Mutating a minibinder against a FAS1-like dehydratase domain

The target is a FAS1-like dehydratase domain-containing protein from Bacillales. Its site centres on a strand available for backbone pairing, flanked by helices and loops. The 63-residue binder starts with its second strand against that strand and its first helix alongside.

Target sequence: MSDVKDLLGLELEPYCMAVEKGKIKEIAIAIGDDNPIYYSLEAAKDAGYDGIPVPLTFLQVIEYHGGYGFQEKMEVLKLNPVKILHGEQEYEYLGDIYAGDELHVTSKIVRADTKIGSSGGMDFVTEETRFTNQKGELVAIAKITLIHRH

Starting binder sequence: RVFIFLYTEGGRKIIRVVFDLEDINPDNSFETMDRAIDVAGKLIQKIGPRPEDWPYHEYEVDL

Modelled complex:
């Protein structure tokens, strides 16, 4: 029916999410990071930040709470969830993200191709997610590469 | 095997987590990626979140 290349440029449903001080604290505690910048505005400002910054794995939490669930995403992409491997994850931080920011989250498919080997084909699908703050600044990019085995 | 790369390029802090395809169990690859990202968070704790603390780091992690 459809070629995986038809996914190129497909945009997923955008959403907005507020960056909450309590969530920053929860994540920092969960990873065992006791750096006071996550717990105290004064400490963050002493360290040169304009607010309480997010831990640098924070984006995973945003995507879990604000985006598609795995099954729903597979339905949108028309991929068989049984055949999917999570091959790569990338985060790029272009600017600071602070407690109190409102993030506008947009996603699209930036890679969709098939590699064929002696044992069959595999589709490589990369979703790029862009995080823009309330000032219109692009502050982060996430990329997930899924591998769909034939 | 999972490889974790932490570095700064063009003023951007970059975190990459890459599976070796031969080692991925199809039944749990998402759970294993979540564990790898958690390990990356703990490594970032050790090296610090500031750009000057992010020379190229490469870690091989057995999960």
């Amino acid at each position: 029916m459809s070629d995986v290349k038809d996914l190129l440029g497909l945009e997923l449903e955008p959403y907005c999410m507020a960056v909450e001080k309590g969530k920053i604290k929860e994540i920092a505690i969960a990873i065992g990071d006791d750096n006071p910048i996550y717990y105290s505005l004064e400490a963050a400002k002493d360290a040169g930040y304009d607010g309480i910054p997010v831990p640098l794995t924070f984006l995973q939490v945003i995507e879990y709470h604000g985006g598609y669930g795995f099954q729903e995403k597979m339905e949108v992409l028309k991929l068989n969830p049984v055949k999917i491997l999570h091959g790569e994850q990338e985060y790029e931080y272009l600017g600071d993200i602070y407690a109190g920011d409102e993030l506008h989250v947009t996603s699209k498919i930036v890679r969709a191709d098939t590699k064929i080997g002696s044992s069959g084909g595999m589709d490589f699908v990369t979703e790029e997610t862009r995080f823009t703050n309330q000032k219109g600044e692009l502050v982060a990019i996430a990329k997930i590469t899924l591998i769909h085995r034939h | 095997r999972v490889f974790i790369f932490l570095y700064t390029e063009g003023g951007r802090k970059i975190i990459r987590v890459v599976f070796d395809l031969e080692d991925i169990n199809p039944d749990n690859s998402f759970e294993t990626m979540d564990r790898a990202i958690d390990v990356a968070g703990k490594l970032i704790q050790k090296i610090g979140p500031r750009p000057e603390d992010w020379p190229y780091h490469e870690y091989e992690v057995d999960l």

Every structure and binding effect here is computed rather than measured. Mutations always refer to the binder, and each design is built on, and compared with, the best so far, called the baseline.

The first design combines p.Ile37Gln and p.Gln45Phe in the helix. Ile37 touches target Thr57, Gln60, Gln89 and Tyr91; Gln45 meets target Gly32 and Asp33. The predicted affinity trails the baseline's by far. Gln37 hydrogen-bonds to target Gln60 and Tyr91 but packs less widely, while Phe45 loses a hydrogen bond to Gly32. The new bonds probably cannot repay these losses.

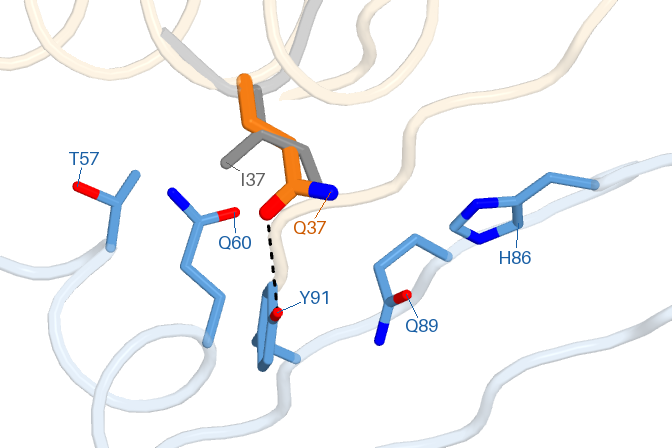
Binder p.Ile37Gln, old side chain gray and new orange, with target Thr57, Gln60 and Tyr91 in blue. Here and below, any dashes link polar atoms that lie close in one sampled model; the text counts only contacts that most of the models share.

Next come p.Val17His, where the binder's backbone pairs with target Gln89, and p.Ile24Val, in a loop resting on target Leu85. Predicted affinity decreases. His17 adds a hydrogen bond to target Gln60, but Val24 hardly reaches Leu85, and binder Ile15 and Phe30 lose contacts. Looser packing is a plausible cause.

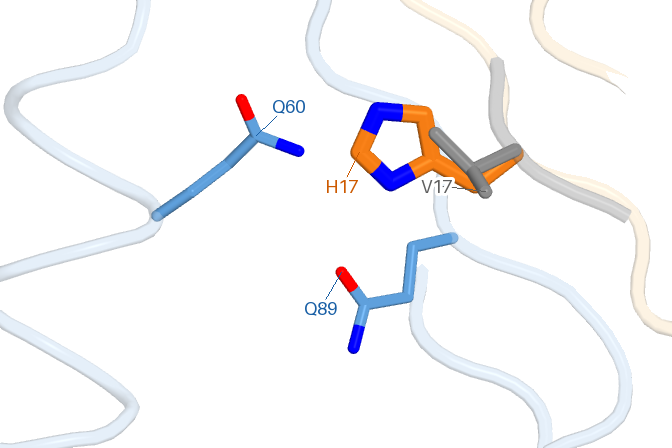
Binder p.Val17His with target Gln60 and Gln89.

Mutations p.Arg16His and p.Arg50Ile replace a strand arginine salt-bridged to target Glu88 and Glu90 and a loop arginine bonded to the backbone of target Ala47. Carrying both, the binder is predicted to bind far worse. His16 hydrogen-bonds to Glu88, while Ile50 shifts to target Leu56, which binder Lys13 leaves. Either change could be responsible.

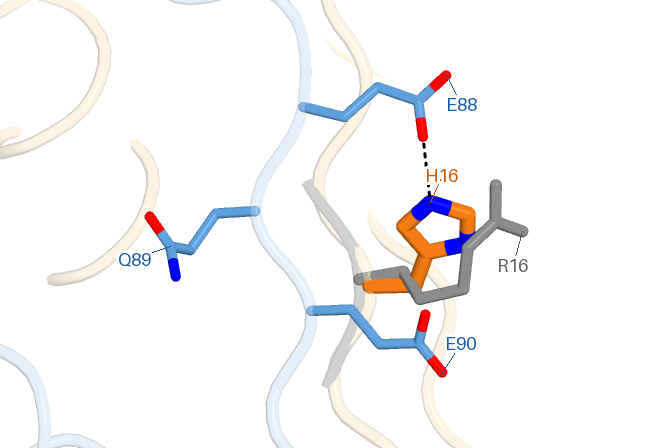
Binder p.Arg16His with target Glu88 and Glu90.

In the strand, p.Lys13Arg and p.Phe19Gln alter residues lying against target Leu56 and His86, respectively. Modelled binding strength seems higher, and this becomes the baseline. Both keep their backbone pairing; Arg13 adds a salt bridge to target Asp96, and Gln19 hydrogen-bonds to the His86 backbone. Either addition may help fasten an end of the paired strands.

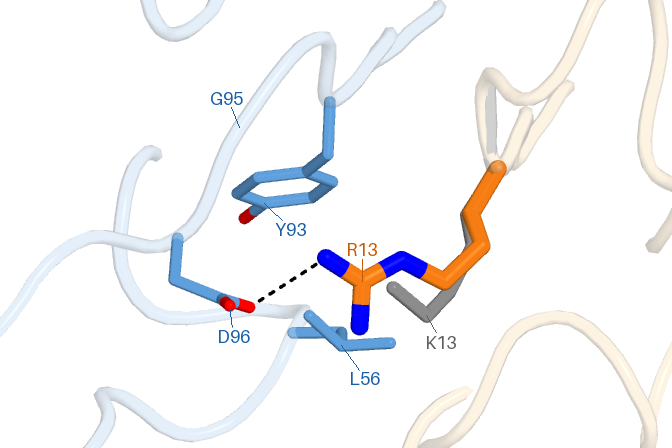
Binder p.Lys13Arg with target Leu56, Tyr93 and Asp96.

The pair p.Ile14Val and p.Gln45Glu changes a strand residue touching target Glu90 and Glu92 and the helix residue beside target Gly32 and Asp33. Binding is predicted to be about unchanged, so the baseline stays. Val14 keeps only Glu90, and Glu45 brings negative charge near target Asp33 and Asp34. The contacts do not explain why this is tolerated.

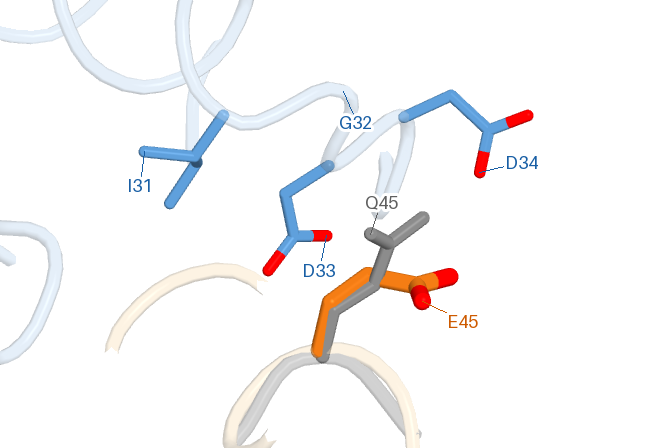
Binder p.Gln45Glu with target Gly32, Asp33 and Asp34.

With p.Arg16Glu and p.Ile44Leu, the residues replaced are the salt-bridge partner of target Glu88 and a helix residue on target Leu56. The computed affinity falls below the baseline's. Leu44 keeps its contact, whereas Glu16 faces the like charges of target Glu88 and Glu90, making repulsion the likelier cause.

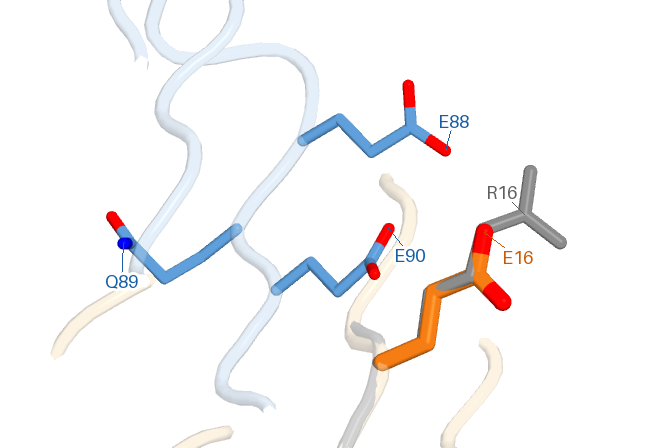
Binder p.Arg16Glu with target Glu88 and Glu90.

Another design joins p.Arg13Tyr, p.Gln19Asn and p.Pro49Asp. Arg13 reaches target Leu56 and Asp96, Gln19 bonds to target His86, and loop residue Pro49 only grazes the target. Predicted affinity drops sharply. Tyr13 retains only its backbone pairing, Asn19 keeps the glutamine's bonds, and Asp49 has no stable partner. Losing the arginine's contacts may matter, though binder Leu21, Ser29 and Met33 also lose contacts.

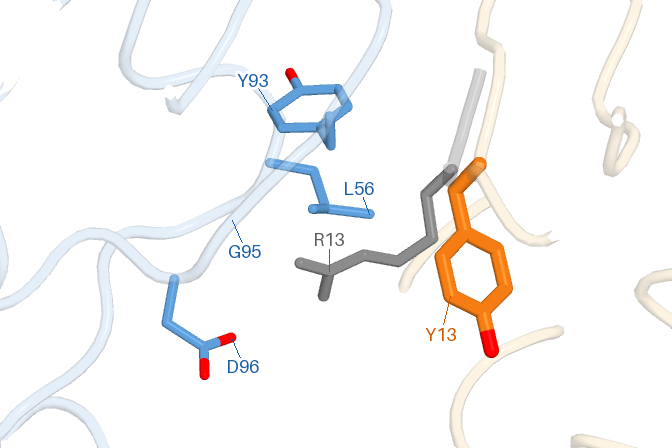
Binder p.Arg13Tyr with target Leu56, Tyr93 and Asp96.

Now consider p.Val17Ile, opposite target Gln89, with p.Gln45Ala, where glutamine bonds to the backbone of target Gly32. This binder is expected to bind better, and it becomes the baseline. Ile17 preserves the strand pairing, and Ala45 still touches target Asp33 without the Gly32 bond. No new contact explains the gain; perhaps isoleucine's preference for strands and alanine's for helices contribute.

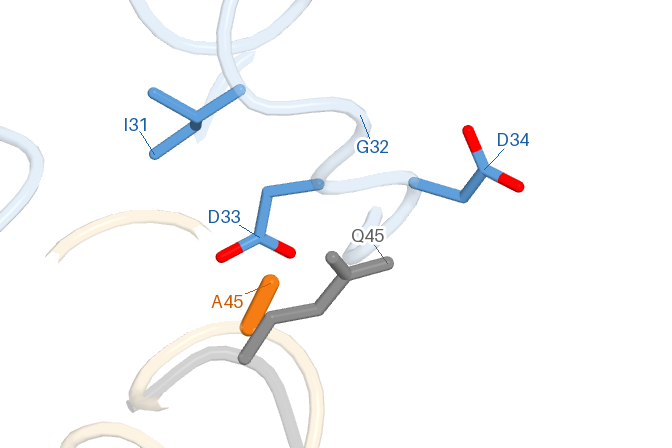
Binder p.Gln45Ala with target Gly32 and Asp33.

In the helix, p.Gly41Phe replaces a glycine that just brushes target Ile31 and Thr57, and p.Ala45Asn replaces the alanine on target Asp33. Modelled binding strength seems lower. Phe41 meets target Leu56, Thr57 and Tyr91, but Asn45 nearly leaves Asp33, and binder Arg13 loses Leu56 and its salt bridge. The ring may push neighbouring contacts apart.

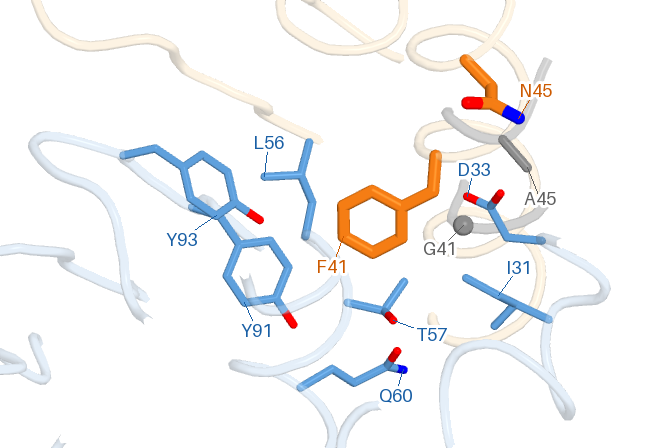
Binder p.Gly41Phe and p.Ala45Asn with target Asp33, Leu56, Thr57 and Tyr91.

The loop mutations p.Ile24Met and p.Pro26Tyr affect residues resting on target Leu85, with Pro26 also touching target Arg149. They are predicted to leave binding much the same and are not kept. Both replacements preserve those contacts, suggesting that this patch accepts several shapes of side chain.

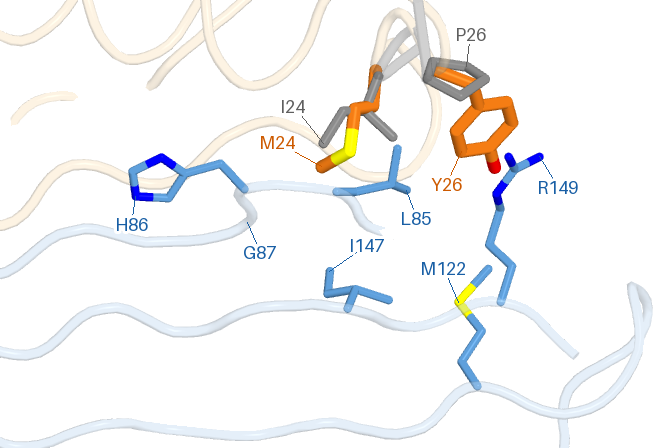
Binder p.Ile24Met and p.Pro26Tyr with target Leu85 and Arg149.

Next, p.Val18Ala changes a strand residue on target Glu88, and p.Phe30Gln changes a helix residue among target Phe70, Ile84, His86 and Leu146. The predicted affinity roughly equals that of the baseline, which stays. Ala18 still touches Glu88, while Gln30 keeps only His86 and hydrogen-bonds to it. That bond may offset the lost aromatic packing.

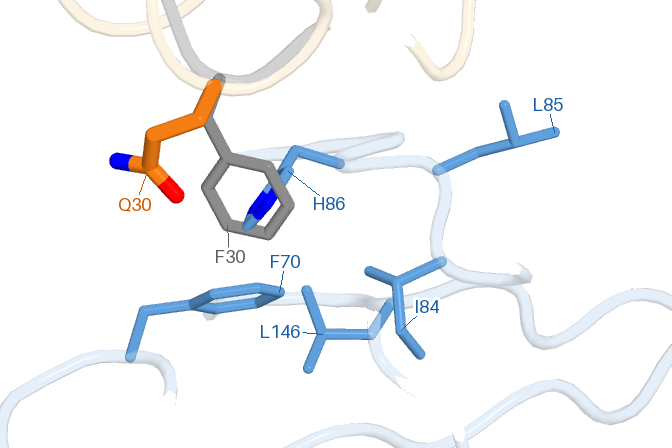
Binder p.Phe30Gln with target Phe70, Ile84, His86 and Leu146.

Mutations p.Ile17Tyr and p.Pro26Glu revisit the strand partner of target Gln89 and the proline on target Leu85 and Arg149. Computed affinity decreases. Tyr17 leans on target Gln60 and Gln89, and Glu26 forms a salt bridge with Arg149, but binder Ile15, Ile24 and Asp34 lose contacts. As with histidine, a ring at position 17 may crowd the interface.

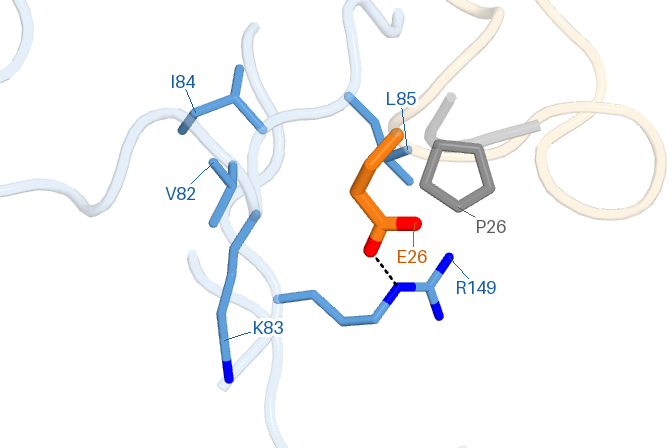
Binder p.Pro26Glu with target Lys83, Leu85 and Arg149.

Take p.Ile15Trp, p.Ile37Arg and p.Pro49Ile together. Strand residue Ile15 lies against target Leu56 and Tyr91, Ile37 against target Thr57 and Gln60, and Pro49 makes only glancing contact. The binder is predicted to bind far worse. Trp15 hydrogen-bonds to target Leu56 and Tyr93, and Ile49 meets target Tyr49 and Leu56. However, Arg37 loses Thr57, and binder Asp34 loses its bond to Gln60. Extra bulk or charge probably fits poorly where the isoleucines sat.

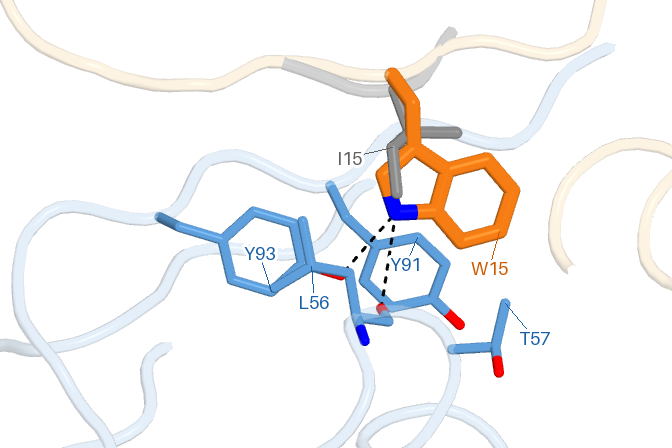
Binder p.Ile15Trp with target Leu56, Thr57, Tyr91 and Tyr93.

With p.Gly41His and p.Arg50Met, the changes fall on the glycine near target Ile31 and Thr57 and the arginine contacting target Ala47 and Tyr49. Modelled binding strength seems lower. His41 presses against Ile31 and Thr57, while Met50 merely skims target Leu56. Binder Arg13 again loses its side-chain contacts, supporting the idea that bulk at position 41 disturbs the strand.

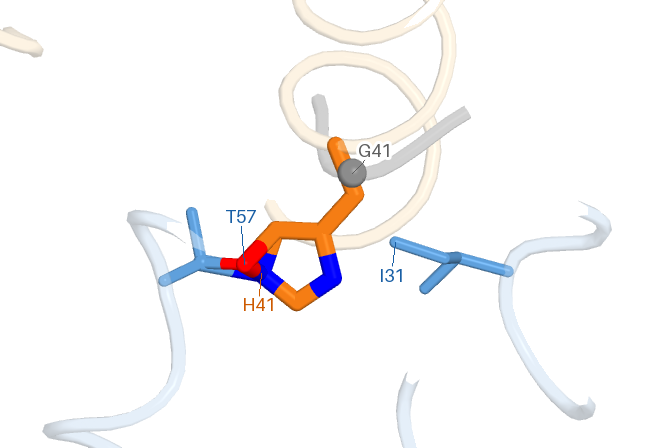
Binder p.Gly41His with target Ile31 and Thr57.

The mutations p.Gly10Asn, p.Arg50Glu and p.Trp54Phe all lie in loops. Gly10 has no lasting target contact, Arg50 meets target Ala47 and Tyr49, and Trp54 rests on target Leu56. Together they are predicted to strengthen binding, and all enter the baseline. Asn10 remains unengaged, Glu50 hydrogen-bonds to Tyr49, Phe54 keeps Leu56, and binder Ile15 gains target Tyr93. The new bond or the smaller ring may improve the fit, but their effects cannot be separated.

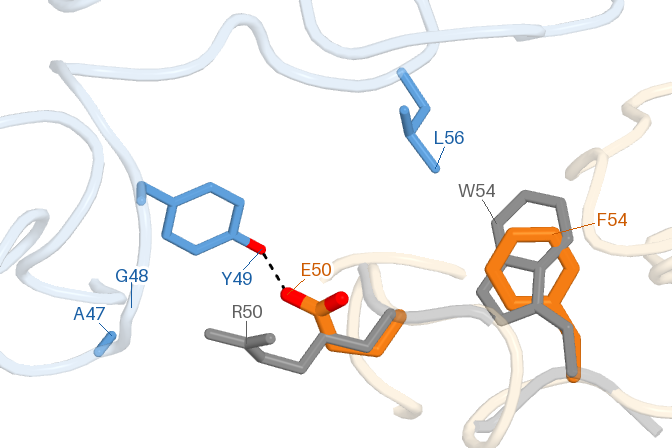
Binder p.Arg50Glu and p.Trp54Phe with target Ala47, Tyr49 and Leu56.

Back in the strand, p.Ile14Asn replaces the residue on target Glu90 and Glu92, and p.Arg16Asn the one salt-bridged to target Glu88. The computed affinity about equals the baseline's, and neither is kept. Asn14 retains Glu92, while Asn16 hydrogen-bonds to Glu88 and touches Glu90. The salt bridge therefore appears dispensable here.

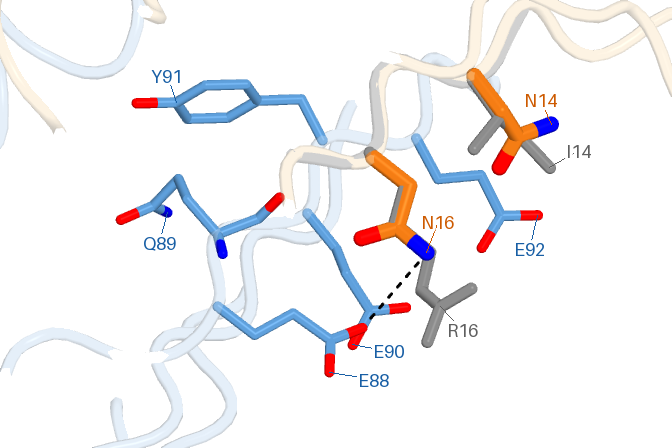
Binder p.Arg16Asn and p.Ile14Asn with target Glu88, Glu90 and Glu92.

The pair p.Ala45Ser and p.Glu50Gln alters the contact with target Asp33 and the hydrogen bond to target Tyr49. Predicted affinity decreases. Ser45 bonds to Asp33, and Gln50 bonds to target Tyr38 and Val54 while only touching Tyr49. Binder Arg13 loses its salt bridge and Ile15 loses target Tyr93, so the new bonds may come at the strand's expense.

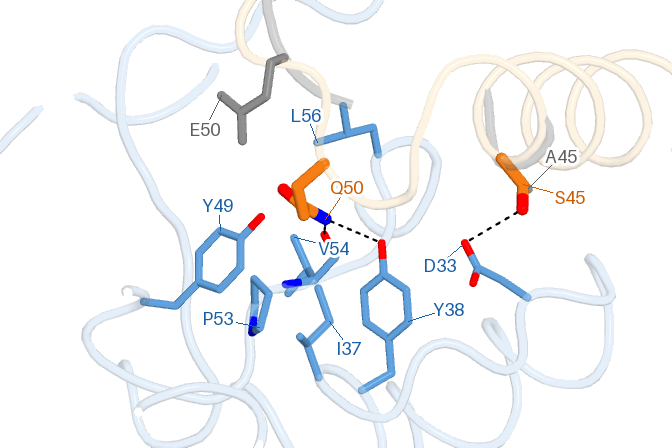
Binder p.Glu50Gln and p.Ala45Ser with target Asp33, Tyr38, Tyr49 and Val54, the old binder superimposed on the new pose.

In the helix, p.Met33Asn and p.Ala45Tyr replace a methionine spanning target His86, Glu88 and Gln89 and the alanine on target Asp33. Carrying these, the binder is expected to bind far worse. Asn33 hydrogen-bonds to His86 but no longer reaches the others, and Tyr45 bonds to target Asp34. Lost methionine packing, bulk at position 45, or both may be responsible.

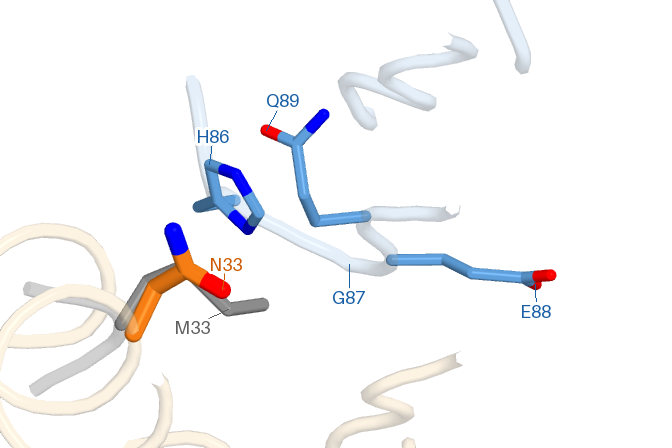
Binder p.Met33Asn with target His86, Glu88 and Gln89.

Another design combines p.Arg12Tyr, p.Ile17Thr and p.Met33Asn. Strand residue Arg12 forms a salt bridge with target Glu92 and touches target Leu94, Ile17 pairs with target Gln89, and Met33 lies across that same target strand. Modelled binding strength seems far lower. The binder cannot be placed reliably on the target, so no contacts are available to explain the drop.

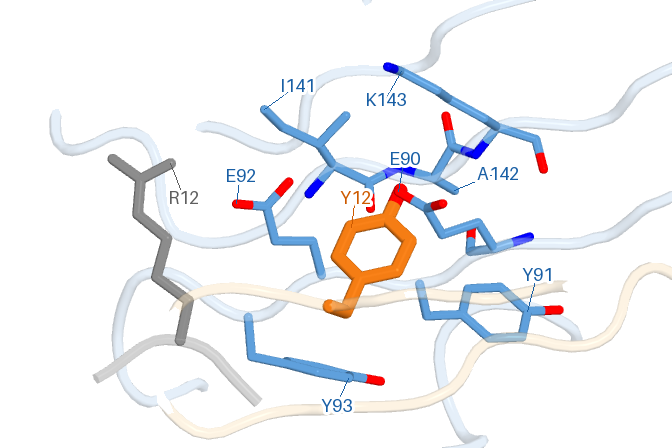
Binder p.Arg12Tyr near target Glu92 and Tyr93, the variant superimposed on the earlier design's pose.

The best design overall carries p.Gly10Asn, p.Lys13Arg, p.Val17Ile, p.Phe19Gln, p.Gln45Ala, p.Arg50Glu and p.Trp54Phe. It is predicted to bind far better than the starting binder, and its interface is modelled with confidence.

Final binder sequence: RVFIFLYTENGRRIIRIVQDLEDINPDNSFETMDRAIDVAGKLIAKIGPEPEDFPYHEYEVDL

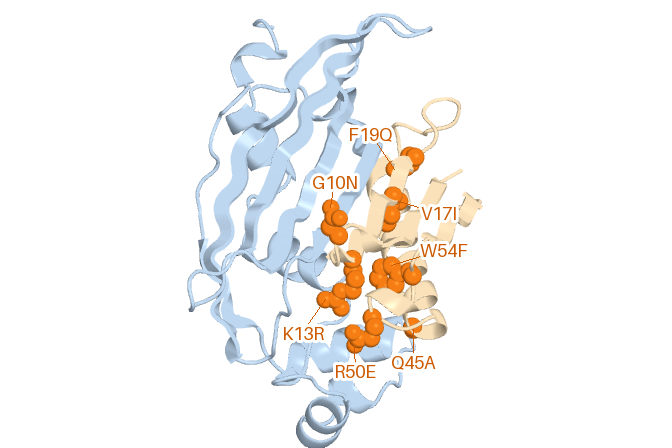
The final complex, target pale blue and binder pale orange, with side chains that differ from the start as orange spheres.

The predictions favor a binder strand whose positions 13, 15, 17 and 19 pair with the backbones of target Tyr93, Tyr91, Gln89 and Gly87. Because mutations come in groups, individual preferences are inferences: arginine at 13 to reach target Asp96, isoleucine at 15 and 17, and glutamine at 19 to bond to target His86. Binder Arg12 supplies a salt bridge to target Glu92, while position 16, facing target glutamates, accepts arginine or asparagine.

In the binder's helix, the predictions favor nonpolar Met33 and Ile37 for packing, with small residues at 41 and 45. Nonpolar side chains at 44 and 54 cover target Leu56, and glutamate at 50 suits target Tyr49. Binder positions 14, 18, 24, 26 and 30 allow some variation. The changes to avoid appear to be negative charge at 16, rings at 15, 17, 41 or 45, polar replacements at 33 or 37, and nonpolar ones at 50. Above all, the predictions favor new contacts that leave the existing fit of strand and helix intact.